Researcher: The site centres on an arginine in a strand of the target, an HTH arsR-type domain-containing protein from Bacillaceae. The binder is a nanobody, numbered sequentially along its chain.

Target: MVNLYKLLADPTRKKILSLTAKREYTQKELVSSFDMSQPGIKKHIDMLIDEKLLLIRREGKYNYYRLNQSLFEKEAIQAKKEINHILKSKLDRLNDFLEEE

Starting binder: QVQLVESGGGSVQAGGSLRLSCAASGNIDSFASMGWFRQAPGKEREGVAALVTGYGTTYYADSVKGRFTVSLDNAKNTVYLQMNSLKPEDTALYYCAAGLLYDAGRPLAPDSYDYWGQGTQVTVSA

How do they meet?

Modeller: All structures and binding outcomes here are computed, not measured. The binder's CDR3 runs alongside that strand, hydrogen-bonding backbone to backbone with target Ile56 and Arg58, and binder Asp103 forms a salt bridge with Arg58. CDR1 reaches target Asn68 and Ser70, while CDR2 reaches Glu24, Arg57 and Arg66.

Researcher: Which way does L100I shift affinity?

Modeller: Upward, by prediction, so it carries forward. Like leucine, this CDR3 isoleucine rests on target Lys52 and Leu55 and bonds to Ile56's backbone. Its beta-branched shape may suit strand pairing, but the contacts don't explain the gain: CDR2 actually loses a hydrogen bond to target Arg66 and packing against Glu24.

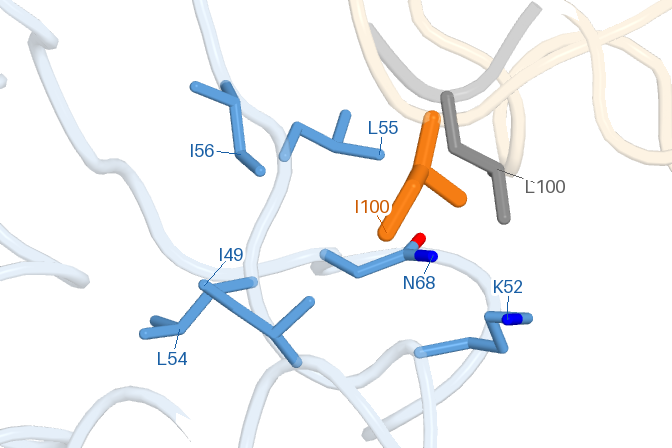
L100I, with the old side chain gray, the new one orange and target residues, including Lys52, Leu55 and Ile56, blue. Only one of the repeated predictions is pictured each time, with dashes for its possible hydrogen bonds; the text goes by what most predictions agree on, which may be fewer bonds.

Researcher: Would G54P+G105D+S112E leave binding unaffected?

Modeller: No, predicted binding drops sharply, with no reliable docking. None of these binder positions had a steady target contact. Proline might distort CDR2 where glycine allowed flexibility, but the three effects can't be separated.

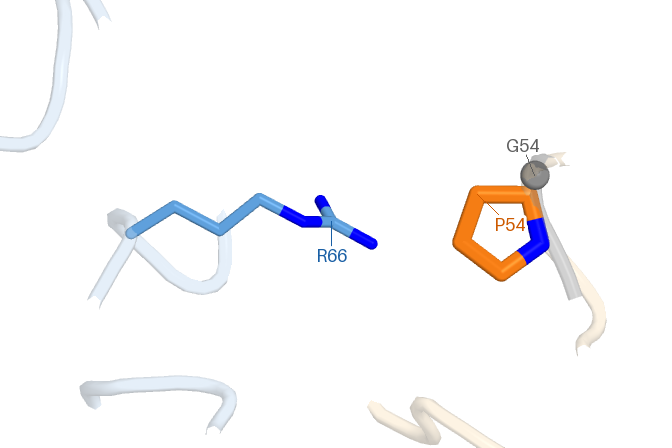
G54P laid onto the earlier pose, with target Arg66.

Researcher: I100M+D103E+A104D: keep or toss?

Modeller: Toss; modelled binding is far worse and the pose uncertain. All three replacements alter CDR3 where it grips the target strand. Glutamate lengthens the side chain bridging to Arg58, and the new aspartate may sit uncomfortably near target Glu59.

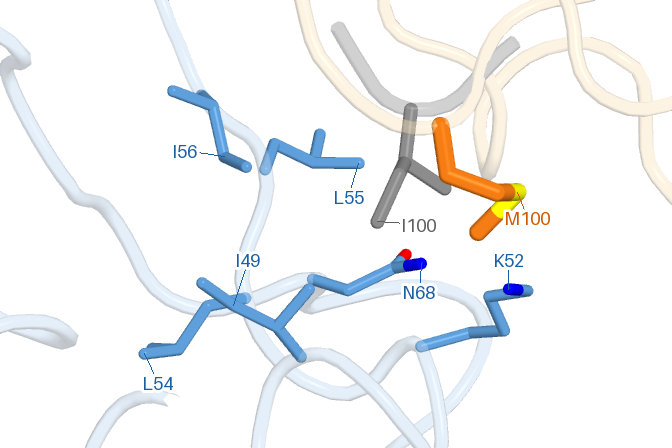
I100M laid onto the earlier pose, with target Lys52, Leu55 and Ile56.

Researcher: What's the binding outcome of D29N+L101M+A104R?

Modeller: A large predicted reduction, without a dependable complex. Binder Asp29 only grazed the target, whereas Leu101 lay against target Ile56 and Arg58, and Ala104 bonded to Arg58's backbone. I suspect the CDR3 replacements, though neither is isolated here.

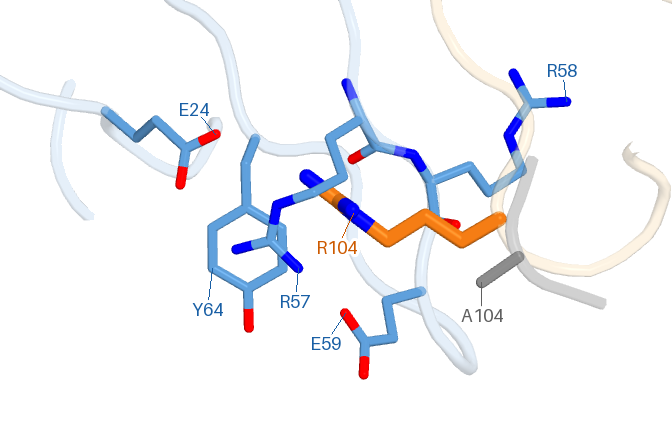
A104R laid onto the earlier pose, with target Arg57, Arg58 and Glu59.

Researcher: In which direction does G105D+A109P+S112E move affinity?

Modeller: Affinity likely rises, making this the best design so far. These CDR3 positions had no steady target contacts. Now Asp105 hydrogen-bonds to target Gly60's backbone and Glu112 forms a salt bridge with Arg58, while Pro109 stays clear. Binder Asp114 also pairs with target Lys52, although binder Arg106 comes near the like-charged Arg58. Acids plausibly suit this basic surface. Both were in the earlier G54P variant, so either Pro54 hurt there or Pro109 helps here.

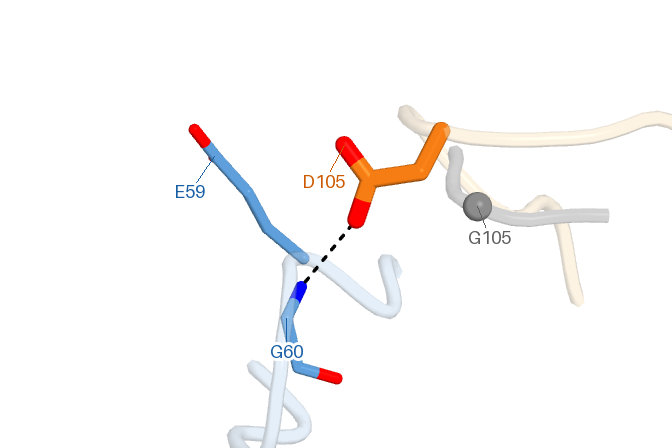
G105D with target Glu59 and Gly60.

Researcher: Is binding indifferent to D29L+S33T+G54P?

Modeller: No, it is expected to drop. In CDR1, binder Leu29 brushes target Asn68 and Ser70 as aspartate did, but no longer Leu55. The other two positions remain out of contact. Proline at 54 again accompanies a loss, perhaps by constraining CDR2.

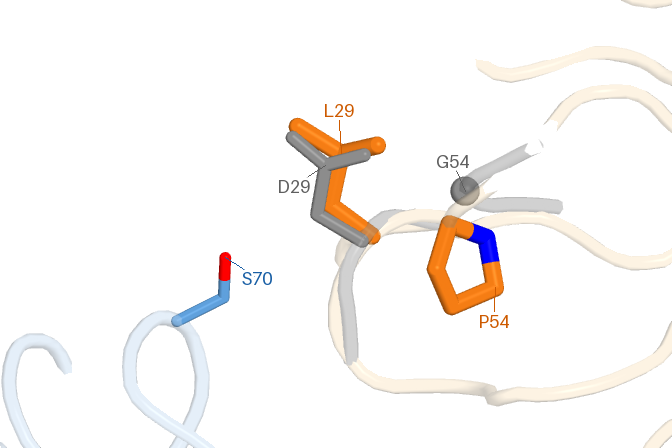
D29L and G54P with target Ser70.

Researcher: Keep or toss S33T alone?

Modeller: Either; predicted binding is about the same, so serine stays. Neither side chain steadily touches the target, which makes the extra methyl an unlikely cause of the previous loss.

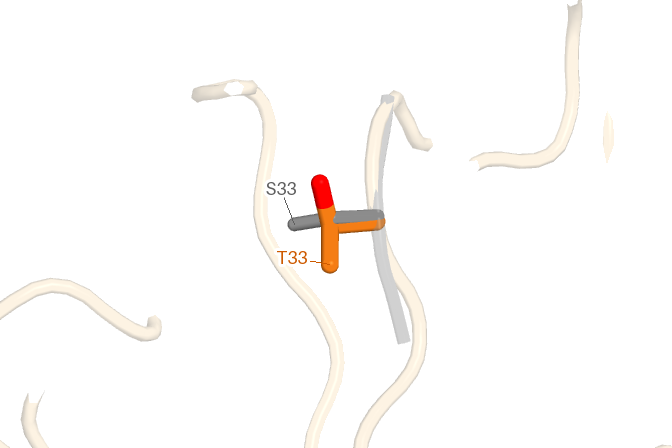
S33T, with no target residue close enough to draw.

Researcher: What does I100P do to binding?

Modeller: It causes a steep predicted fall, leaving no trustworthy pose. Proline lacks an amide hydrogen and restricts the backbone, so it probably disrupts pairing with target Ile56, along with isoleucine's packing against Lys52 and Leu55.

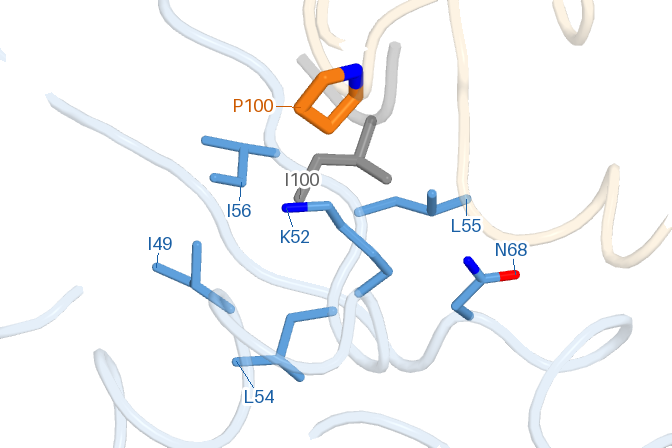
I100P laid onto the earlier pose, with target Lys52, Leu55 and Ile56.

Researcher: Which way does Y102L+R106K push affinity?

Modeller: Neither way, by prediction, and it isn't adopted. Binder Leu102 keeps tyrosine's backbone bonds to target Ile56 and Arg58 and its packing against Arg57, so the ring seems dispensable. Lys106 avoids arginine's close approach to target Arg58, without evident benefit.

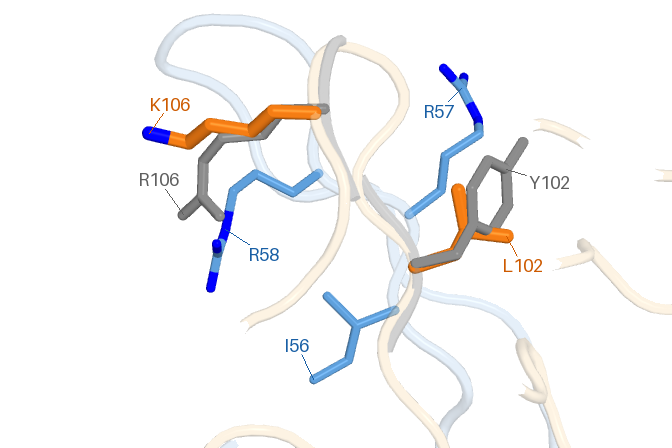
Y102L and R106K with target Ile56, Arg57 and Arg58.

Researcher: Is it true that D103Y+L108E leaves binding unchanged?

Modeller: No, modelled binding drops. Binder Tyr103 still leans on target Arg58 but cannot form aspartate's salt bridge, and Glu108 loses leucine's faint touch there. Binder Leu101 also slips off Arg58, and Asp105 releases target Gly60. The missing charge pair is a plausible cause, though the Arg106 clash of charges disappears too.

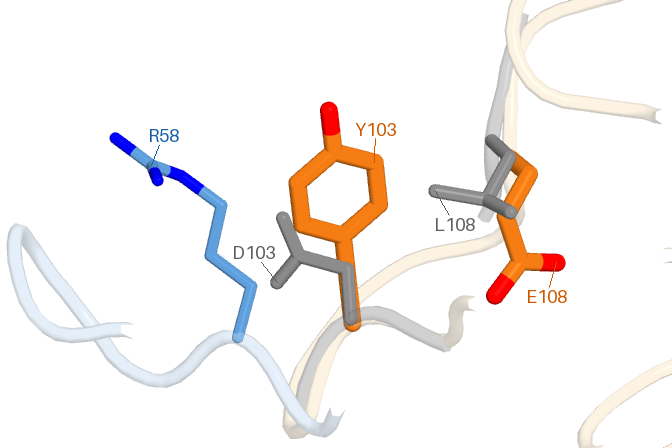
D103Y and L108E with target Arg58.

Researcher: N27H+A32M+I100V: keep or toss?

Modeller: Either; computed binding hardly moves, so the best design so far stands. In CDR1, His27 packs against target Ser70 where asparagine hydrogen-bonded, and Met32 turns alanine's light touch on target Leu55 into packing. Binder Val100 preserves isoleucine's contacts, and binder Tyr55 gains contacts with target Glu24 and Arg57. Gains and losses may cancel.

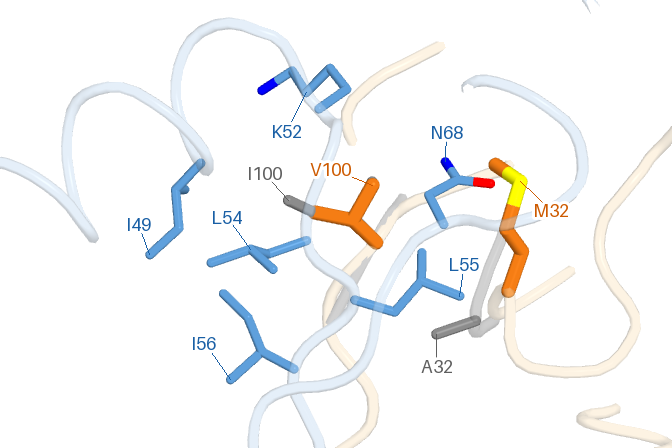
I100V and A32M with target Lys52, Leu55 and Ile56.

Researcher: What's the outcome of T57S?

Modeller: No meaningful predicted shift, and threonine stays. This CDR2 position has no steady target contact with or without the methyl group.

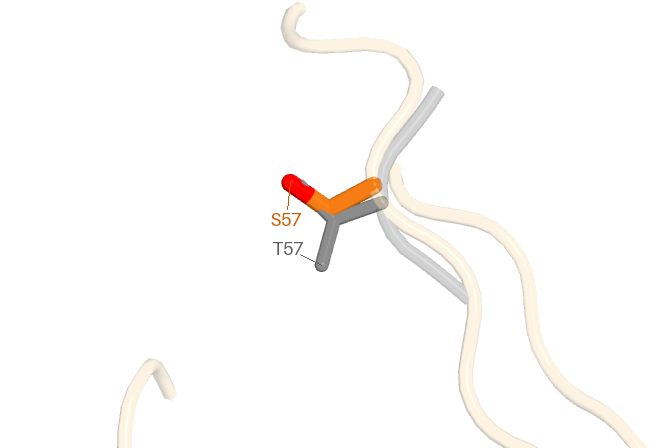
T57S, with no target residue near enough to draw.

Researcher: Where does L101Y take affinity?

Modeller: Far downward, by prediction, with no credible docking. The binder's leucine fitted against target Ile56 and Arg58. Tyrosine's longer, rigid ring and polar tip probably fit that spot poorly.

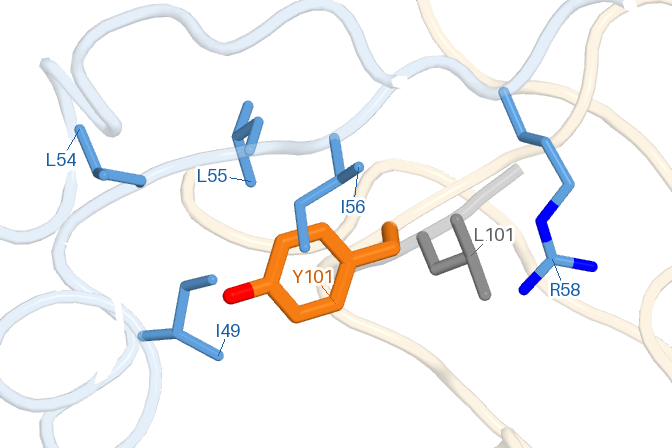
L101Y laid onto the earlier pose, with target Ile56 and Arg58.

Researcher: Would binding stay the same with D29L+V52S?

Modeller: No, it is predicted to rise, and both replacements carry forward. Binder Leu29 only skims target Leu55, Asn68 and Ser70, like aspartate, and binder position 52 remains out of contact. However, binder Tyr55 gains hydrogen bonds to target Glu24 and Arg66 and packs against Arg57. The nearby serine may let CDR2 settle differently, but neither replacement can be credited alone.

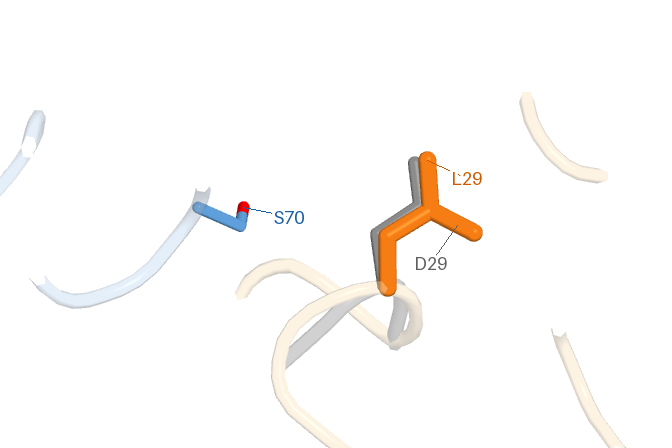
D29L with target Ser70.

Researcher: Keep or toss I100V+L101F+D114K?

Modeller: Toss; expected binding is much worse. Binder Val100 and Phe101 retain their predecessors' contacts, but Lys114 forfeits aspartate's packing and salt bridge with target Lys52, and binder Tyr55 loses its bond to Arg66. Valine was tolerated in an earlier combination, so the charge reversal and the bulky ring are likelier causes.

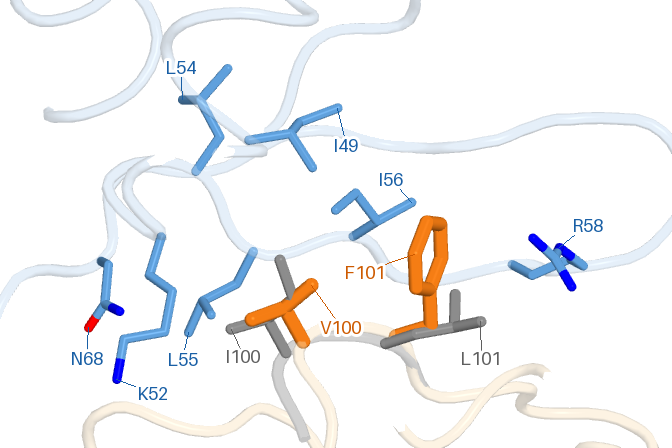
I100V and L101F with target Lys52, Ile56 and Arg58.

Researcher: How does binding fare with N27Y+L101E?

Modeller: A large reduction is predicted, and the pose becomes unreliable. Binder Asn27 rested on target Ser70, and Leu101 on Ile56 and Arg58. Glutamate may attract arginine, but it replaces a hydrophobic contact with a charge that is costly to bury. The tyrosine could contribute too.

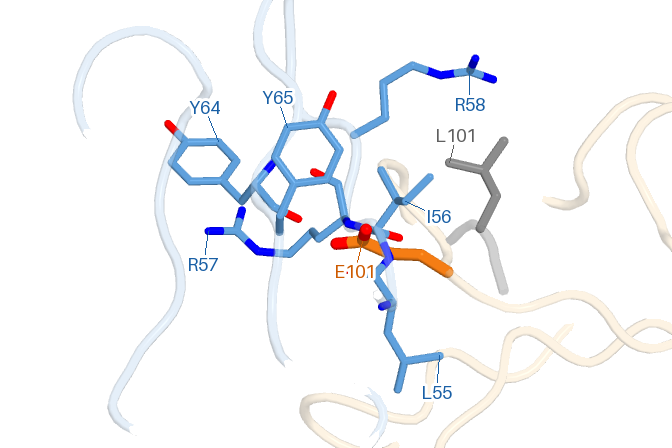
L101E laid onto the earlier pose, with target Ile56, Arg57 and Arg58.

Researcher: Which way does A104R alone shift affinity?

Modeller: Downward; affinity likely drops, so alanine stays. The binder's arginine keeps the backbone bond to target Arg58 and the packing on Glu59, and even adds a salt bridge to Glu59. Those contacts don't explain the loss. Perhaps a long, positive side chain is costly beside the target's arginines.

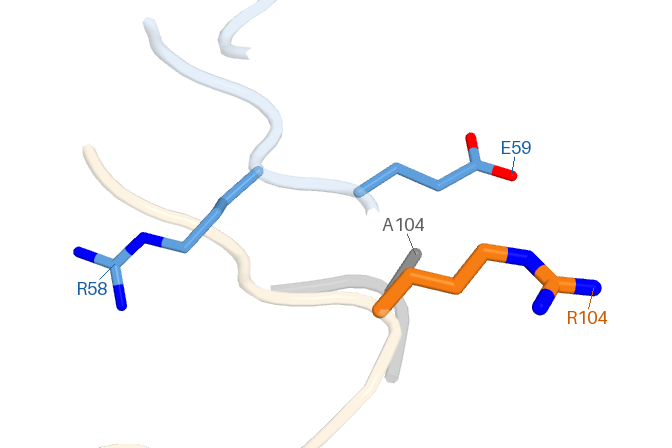
A104R with target Arg58 and Glu59.

Researcher: Which design is best overall?

Modeller: The one carrying D29L+V52S+L100I+G105D+A109P+S112E. It is predicted to bind far better than the start, with a confidently modelled interface.

Final binder: QVQLVESGGGSVQAGGSLRLSCAASGNILSFASMGWFRQAPGKEREGVAALSTGYGTTYYADSVKGRFTVSLDNAKNTVYLQMNSLKPEDTALYYCAAGILYDADRPLPPDEYDYWGQGTQVTVSA

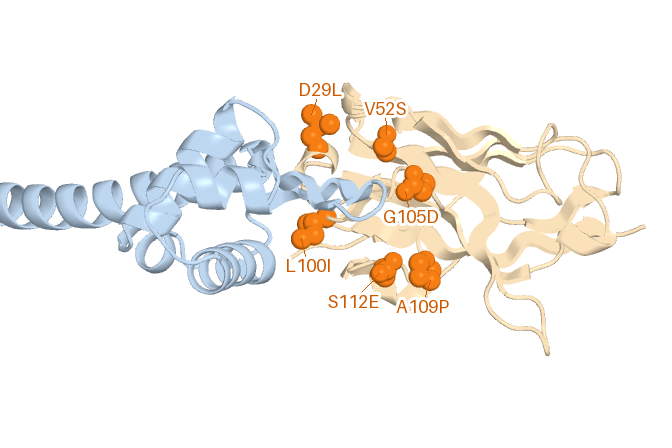
The final complex, with the target pale blue, the binder pale orange and side chains that differ from the start as orange spheres.

Researcher: What does this target want from a binder?

Modeller: The predictions favor binder residues 100 to 104 pairing with the target strand at Ile56 and Arg58. Isoleucine suits position 100, with valine apparently tolerated. Leucine suits 101, where every variant replacing it fares far worse. Position 102 accepts tyrosine or leucine, and 104 does best as a small alanine.

Around that core, they favor acids: binder Asp103 and Glu112 for target Arg58, Asp114 for Lys52, and Asp105 for Gly60's backbone. Binder Tyr55 adds a polar ring against target Glu24, Arg57 and Arg66. They disfavor proline at binder position 100 and probably 54, rings or charge at 101, arginine at 104, and probably any loss of the acids at 103 and 114.